A minibinder against a SprT-like domain protein

The surface covered by this binder is largely helical. It brings together a stretch near the amino terminus of the target and another near its carboxyl terminus, with their adjoining loops. The target is a SprT-like domain-containing protein from the Patescibacteria group, and the 79-residue minibinder meets it mainly through beta strands.

Target sequence: MEISYFDQKVQAVCDQALKLIGLDKLKFRPMRRRNDRLNTKRGFVIGRTNLKTGLITIDIWTPKFRKPKAVASILRTLAHEAAHHQKPPYRSRFRGHLINRGHYPIFYRQVTRNIKKLKKDKILGSYFIK

Starting binder: MKRREADIFQRPADGGVRLEVIATVDDEPPITVHVRADDLEAGLARSKQLLRSLGFTSAHVFRLDDATGTFKIERFPLL

Here is the predicted structure of the unmutated complex.
Amino acid sequence: MEISYFDQKVQAVCDQALKLIGLDKLKFRPMRRRNDRLNTKRGFVIGRTNLKTGLITIDIWTPKFRKPKAVASILRTLAHEAAHHQKPPYRSRFRGHLINRGHYPIFYRQVTRNIKKLKKDKILGSYFIK
Amino acid sequence: MKRREADIFQRPADGGVRLEVIATVDDEPPITVHVRADDLEAGLARSKQLLRSLGFTSAHVFRLDDATGTFKIERFPLL
């Protein structure tokens, strides 16, 4: 299966971004191919992480027209998924049910810290300019 | 104002260097040019000349690490 230049670019960028935020044990892969179809009339996932394997996957193509996403958009998703490894989900009870809470204030502050690190980088920060 | 992104990939080569210069404007299909030179400095100079002629002001260089087969990314100003 042919790997496009954009797949190679995003692979290299995301690998370097993980090193910058101190998570070089994690791995990144594109979630979908360009020609994979999405049902955009229903909910769909654009980013995912496996907390056991350390694999983060992100759809690097736009949902409807499958064009290359802006690198900044991909990096923001990477910062979000990486934060799950820094501020992990926890279990809590809500109205008698055990729930798994993955998104909470401390987690979102970590996402902001990750993005700030990327923006400050002299190499990768350029992707966030305009 | 148009969004311009330029990437220069160092590719494996037998002697000298081979660079893949990829220039993208907005959603248009990328322009791809292959550059060969005796060394990286010469190849980058030729790539810079080309990209400036197309209106680009900076690029990212993806240097190939032969030992690992991975890329190191550097910012390459064109002005």

All structures and binding effects here are computed estimates that await experimental testing. Each round applies one or more swaps to the parent, the best design so far.

In the starting model, binder Glu5, Asp7 and Phe9 gather around target Lys9, while binder Arg11 hydrogen-bonds to target Gln8. The binder's Phe62 and Ile73 cover target Ala12 and Val13, and its His60 hydrogen-bonds to target Ser126, Tyr127 and the backbone of Ile123.

Round 1 makes Arg46→Ala in the binder's helix, where the arginine has no lasting contact with the target. The variant scores below the parent and is set aside. Alanine makes no contact either, so the interface does not explain the loss.

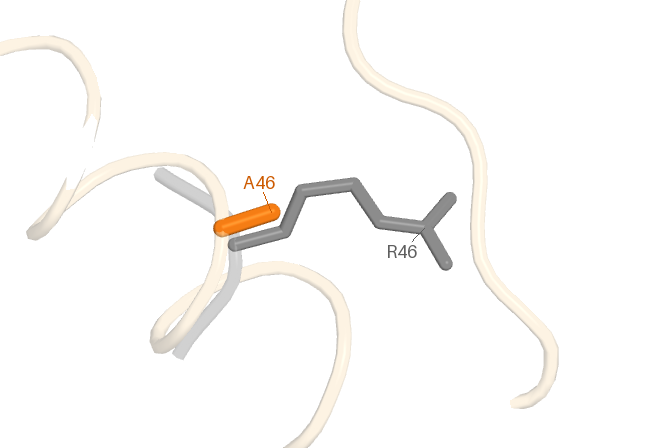
Arg46→Ala, with the old side chain in gray and the new in orange; target residues, blue in close-ups, are too distant to appear here. Only one of the repeated predictions is pictured each time, with dashes for its possible hydrogen bonds; a bond that most other predictions lack is treated as absent in the text.

Round 2 tries Ile22→Val + Phe71→Thr. Ile22, on strand 2, rests against target Tyr5, and Phe71, on strand 5, grazes target Gln8 and Ala12. The pair ranks lower. Val22 still meets Tyr5 and Thr71 lies against Ala12, but the binder shifts on the target, and this round alone cannot say which swap is responsible.

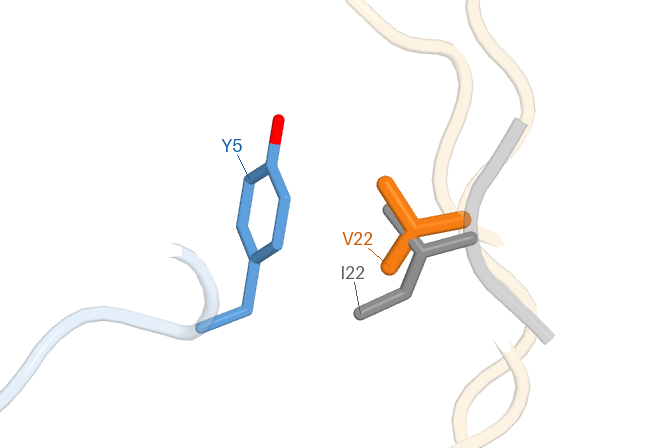
Ile22→Val beside target Tyr5.

Round 3 takes Ile22→Val alone, shortening the side chain on target Tyr5. The ranking is essentially unchanged, and the parent stays. Valine preserves the contact, which suggests that the previous loss comes from Thr71 or from the combination.

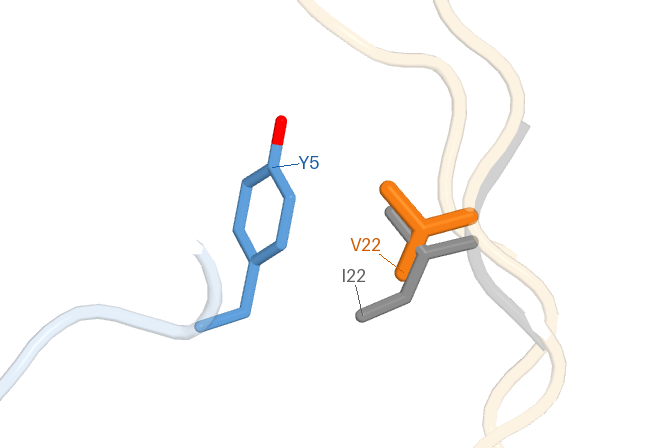
The single swap Ile22→Val, with target Tyr5.

Round 4 combines Ile22→Met + Thr24→Met + Lys72→Thr + Glu74→Trp. On strand 2, Ile22 lies against target Tyr5 and Thr24 skims it; on strand 5, Lys72 has no steady partner and Glu74 brushes target Ile123. The set is computed to be unfavorable. Despite the added bulk, the contacts remain as they were and offer no clear cause.

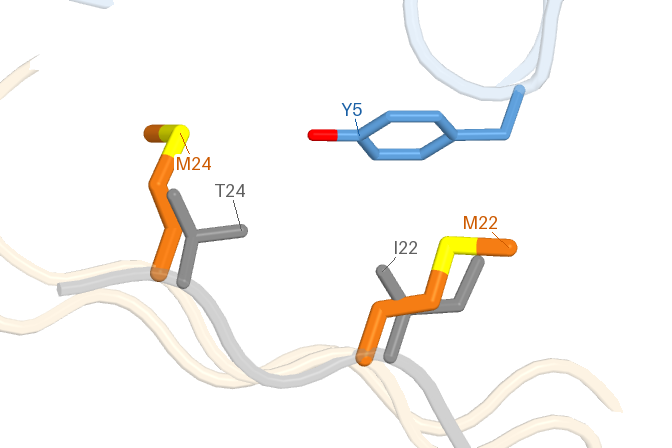
Ile22→Met + Thr24→Met near target Tyr5.

Round 5 introduces Phe9→Met + Arg11→Asn, replacing a strand 1 ring that leans on target Lys9 and a loop residue bonded to target Gln8. This design is predicted to bind far worse. Met9 spreads across target Tyr5, Gln8 and Lys9, and binder His60 gains packing against target Ile123, but Asn11 loses hold of the target. The shorter reach of asparagine is a plausible cause, although the swaps are not separated.

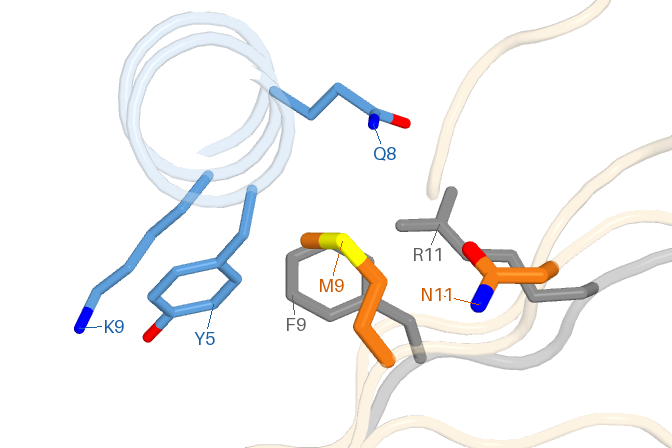
Phe9→Met + Arg11→Asn with target Tyr5, Gln8 and Lys9.

Round 6 pairs Phe9→Met + Ile22→Val, at the positions touching target Lys9 and Tyr5, respectively. It scores above the parent, and both swaps are carried forward. Met9 again spans target Tyr5, Gln8 and Lys9, while Val22 stays on Tyr5. Since valine alone is neutral, methionine probably supplies the gain, its flexible chain following the helix more closely than a rigid ring. This also points to Asn11 as the liability in round 5.

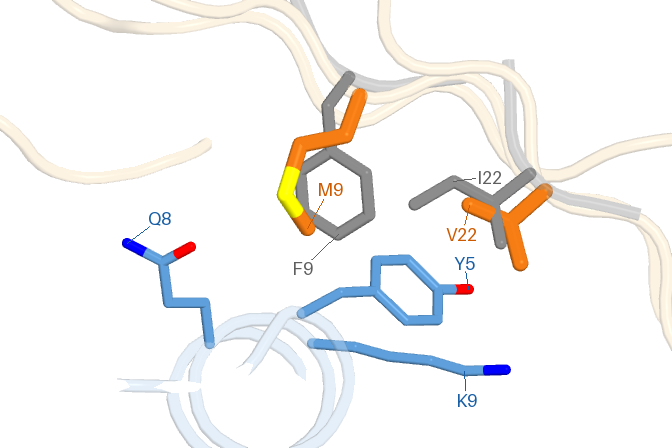
Phe9→Met + Ile22→Val with target Tyr5, Gln8 and Lys9.

Round 7 applies Phe71→Thr to the new parent, whose ring only brushes target Ala12. The variant ranks far lower, and it cannot be placed on the target with confidence. So light a contact hardly accounts for so large a loss.

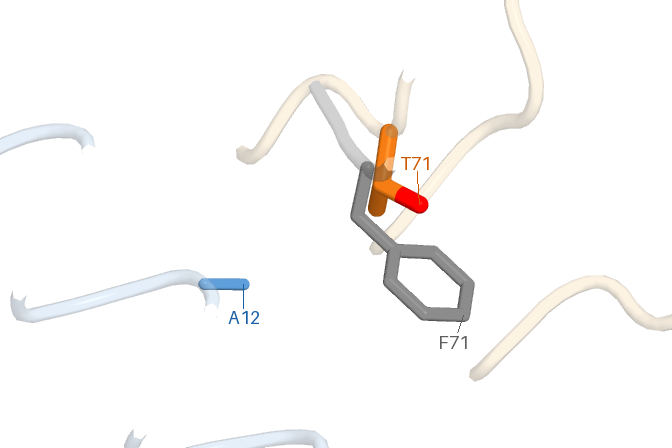
Phe71→Thr near target Ala12, with the variant overlaid on the parent's pose.

In round 8, Thr70→Lys changes a strand 5 residue with no persistent target contact. The result is about level with the parent, which is retained. Lysine also finds no partner, consistent with a position outside the interface.

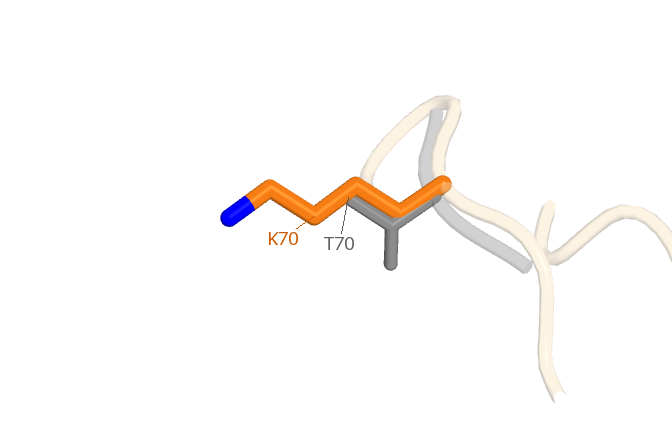
Thr70→Lys, with no target residue near enough to draw.

Round 9 makes Thr24→Phe on strand 2, where the parent's threonine has no steady hold on the target. The swap is computed to be favorable and joins the parent. The ring reaches target Tyr5 and Pro68, and binder Glu5 gains contact with target Tyr127. A large aromatic side chain appears to bridge a gap that threonine leaves open.

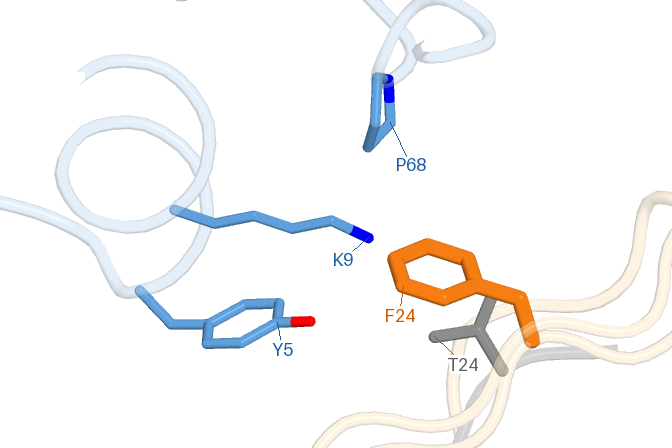
Thr24→Phe with target Tyr5, Lys9 and Pro68.

Round 10 tests Phe24→Thr + Phe62→Tyr. Phe24 touches target Tyr5 and Pro68, while Phe62, on strand 4, covers target Lys9, Ala12 and Val13. The pair scores far below the parent. Thr24 gives up its predecessor's contacts, whereas Tyr62 keeps the packing and adds a hydrogen bond to target Tyr127. Undoing round 9 probably explains part of the fall, and burying a hydroxyl at a nonpolar patch may add to it.

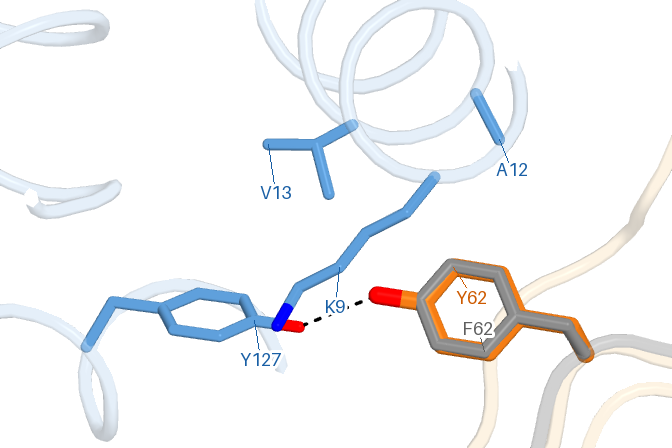
Phe62→Tyr among target Lys9, Ala12, Val13 and Tyr127.

Round 11 returns to Phe71→Thr, now in a parent whose ring rests on target Gln8. Predicted binding is far worse. As in round 7, no reliable placement emerges, hinting that the ring helps hold these designs in position.

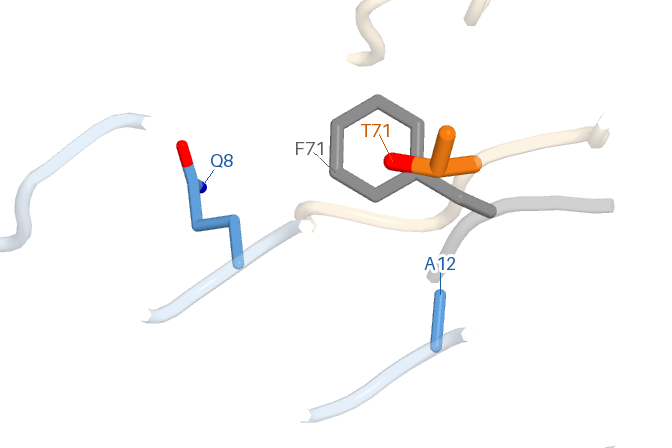
Phe71→Thr with target Gln8 and Ala12, overlaid on the parent's pose.

Round 12 brings Ser53→Ala + Phe71→Thr + Arg75→Leu + Phe76→Leu. On strand 5, Phe71 lies against target Gln8 and Arg75 against target Ser126; neither neighboring Phe76 nor helical Ser53 has a steady target contact. The design ranks higher, and all four swaps pass into the parent.

Thr71 now hydrogen-bonds to target Gln8 and sits against it and Ala12. Leu75 only skims target Lys122 and Ile123, and Ala53 and Leu76 remain off the interface. Elsewhere, the backbone of binder Gln10 bonds to target Gln8, and binder Arg11 gains a salt bridge to target Glu2 and a hydrogen bond to the backbone of target Ile3. In exchange, binder Glu5 releases target Lys9 and Tyr127, and binder Asp7 loses its packing on Lys9. The accompanying swaps may let the binder settle in a way that suits threonine, but no single swap can take the credit.

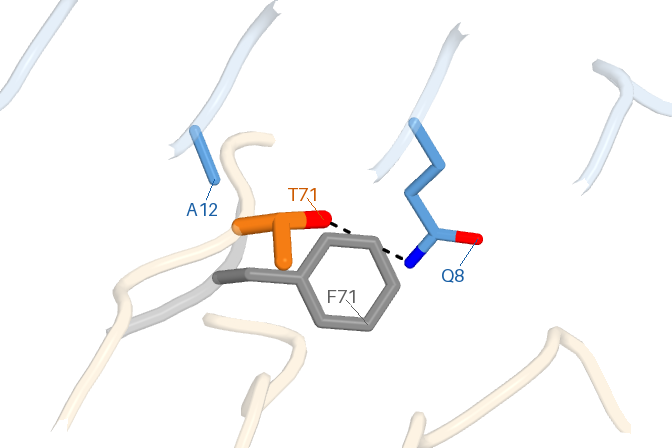
Phe71→Thr beside target Gln8 and Ala12.

Round 13 makes Val22→Thr + His60→Ser + Glu74→Val + Leu75→Asp. Val22 touches target Tyr5. His60, on strand 4, nestles against target Ile123 and Tyr127 and bonds to Ser126 and the Ile123 backbone, while Glu74 and Leu75 graze the same region. The combination is computed to be strongly unfavorable and yields no dependable pose. Serine is probably too small to replace histidine's contacts, though the other swaps may contribute.

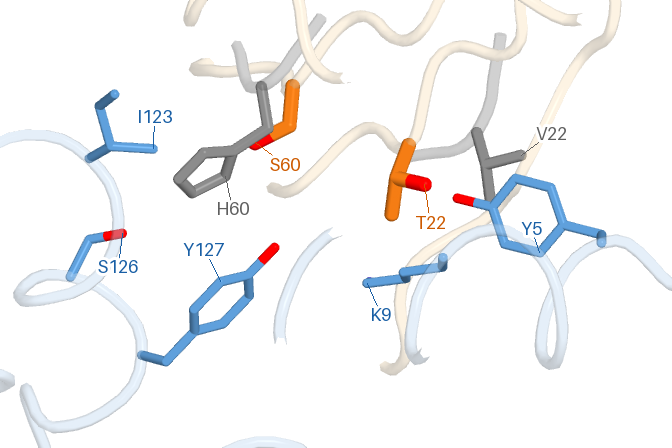
His60→Ser + Val22→Thr overlaid on the parent's pose, with target Tyr5, Lys9, Ile123, Ser126 and Tyr127.

Round 14 tries Asp7→Gln + Met9→Phe + Arg11→Phe + Thr71→Ile. Asp7, on strand 1, hydrogen-bonds to target Tyr5 and forms a salt bridge with Lys9. Met9 covers target Tyr5, Gln8 and Lys9; Arg11 engages target Glu2, Ile3, Tyr5 and Gln8; and Thr71 meets target Gln8 and Ala12. The variant ranks far lower, with its position on the target uncertain. Removing complementary charges and hydrogen-bonding groups together is a likely reason.

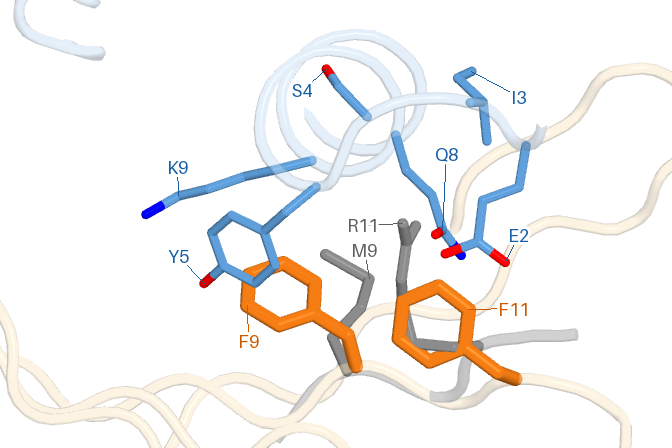
Arg11→Phe + Met9→Phe overlaid on the parent's pose, with target Glu2, Ile3, Ser4, Tyr5, Gln8 and Lys9.

In round 15, Glu20→Ile + Thr71→Asn replaces a strand 2 residue lying on target Tyr5 and the threonine at target Gln8 and Ala12. It scores far below the parent. Ile20 leaves Tyr5, and Asn71 keeps the bond to Gln8 but loses Ala12. Binder Ile73 trades target Gln16 for Ala12 and Val13. Preserving the hydrogen bond seems insufficient when the surrounding packing changes.

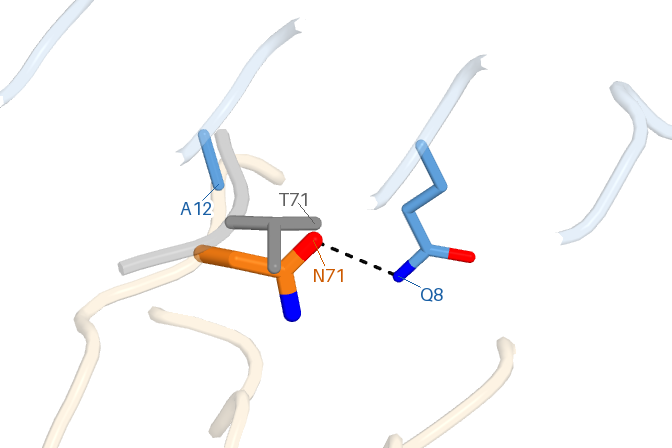
Thr71→Asn with target Gln8 and Ala12.

Round 16 combines Arg11→Phe + Phe24→Thr + Leu64→Glu + Thr71→Leu. Arg11 bonds to target Glu2, Ile3 and Gln8, and Thr71 also bonds to Gln8. In this parent Phe24 only grazes target Tyr5 and Lys9, and Leu64, on strand 4, brushes Gln8. The design is predicted to bind much worse.

Phe11 rests on target Tyr5 and Gln8 without polar bonds, Leu71 makes only light contact, and Thr24 and Glu64 make none that lasts. Binder Gln10 and Arg18 also lose their links to target Gln8 and Glu2. Renewed contacts from binder Glu5 and Asp7 to target Lys9 apparently cannot make up for the lost polar network.

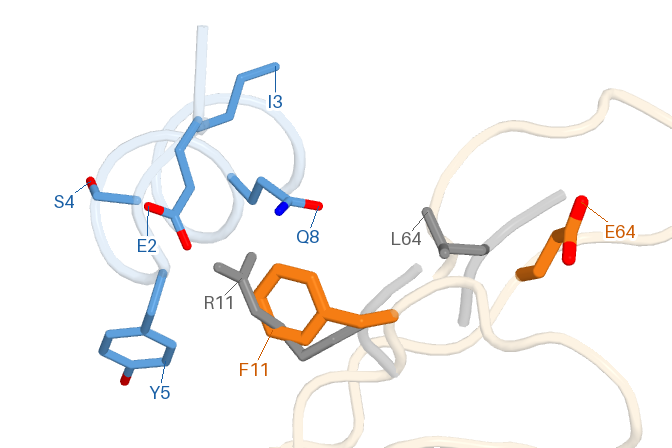
Arg11→Phe + Leu64→Glu with target Glu2, Ile3, Ser4, Tyr5 and Gln8.

Round 17 makes Met9→Phe + Arg18→Glu. Met9 spans target Tyr5, Gln8 and Lys9, and Arg18, on strand 2, forms a salt bridge with target Glu2. The pair ranks far lower and has no well-defined placement. Glutamate would be expected to repel Glu2, and phenylalanine reverses the likely gain of round 6, so either could contribute.

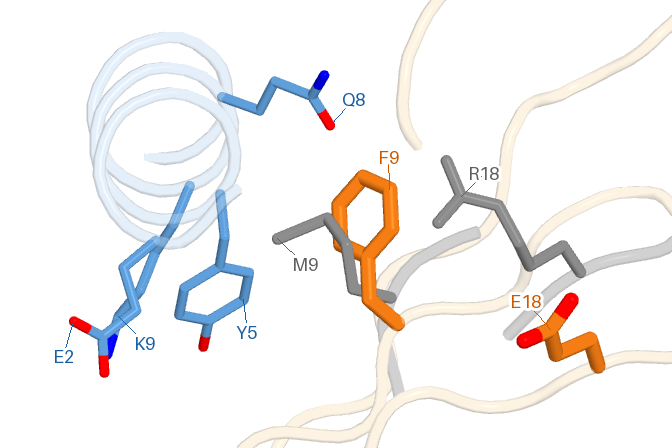
Met9→Phe + Arg18→Glu overlaid on the parent's pose, with target Glu2, Tyr5, Gln8 and Lys9.

The best design is that of round 12, carrying Phe9→Met + Ile22→Val + Thr24→Phe + Ser53→Ala + Phe71→Thr + Arg75→Leu + Phe76→Leu. It ranks far higher than the starting binder, and its interface is predicted with confidence.

Final binder: MKRREADIMQRPADGGVRLEVVAFVDDEPPITVHVRADDLEAGLARSKQLLRALGFTSAHVFRLDDATGTTKIELLPLL

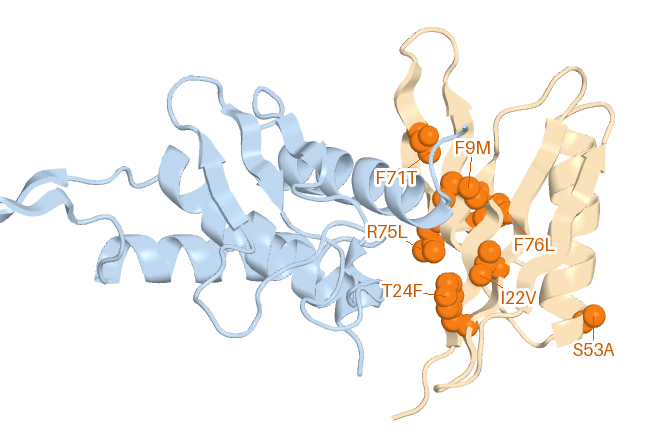
The final complex, with the target in pale blue, the binder in pale orange and side chains that differ from the start as orange spheres.

The predictions favor a binder that surrounds target Tyr5, Gln8 and Lys9 with both packing and polar partners. On the binder, that means flexible methionine at position 9, valine or isoleucine at 22, and phenylalanine over threonine at 24, although that ring's contact is light in the final model. Binder Asp7 complements target Lys9, Arg11 and Arg18 complement target Glu2, and Glu20 lies along target Tyr5. Farther along, the best design keeps nonpolar Phe62 over target Ala12 and Val13, Ile73 against target Gln16 and Ile123, and His60 bonded to the target's carboxyl-terminal segment. Most of these preferences rest on modelled contacts and combined swaps.

The predictions disfavor combinations that remove those arginines, shrink His60 or add a hydroxyl to Phe62. Binder position 71 depends on its setting: threonine is strongly unfavorable as a lone replacement for phenylalanine, and is favored only in the company of Ala53, Leu75 and Leu76, where it both bonds to target Gln8 and touches Ala12.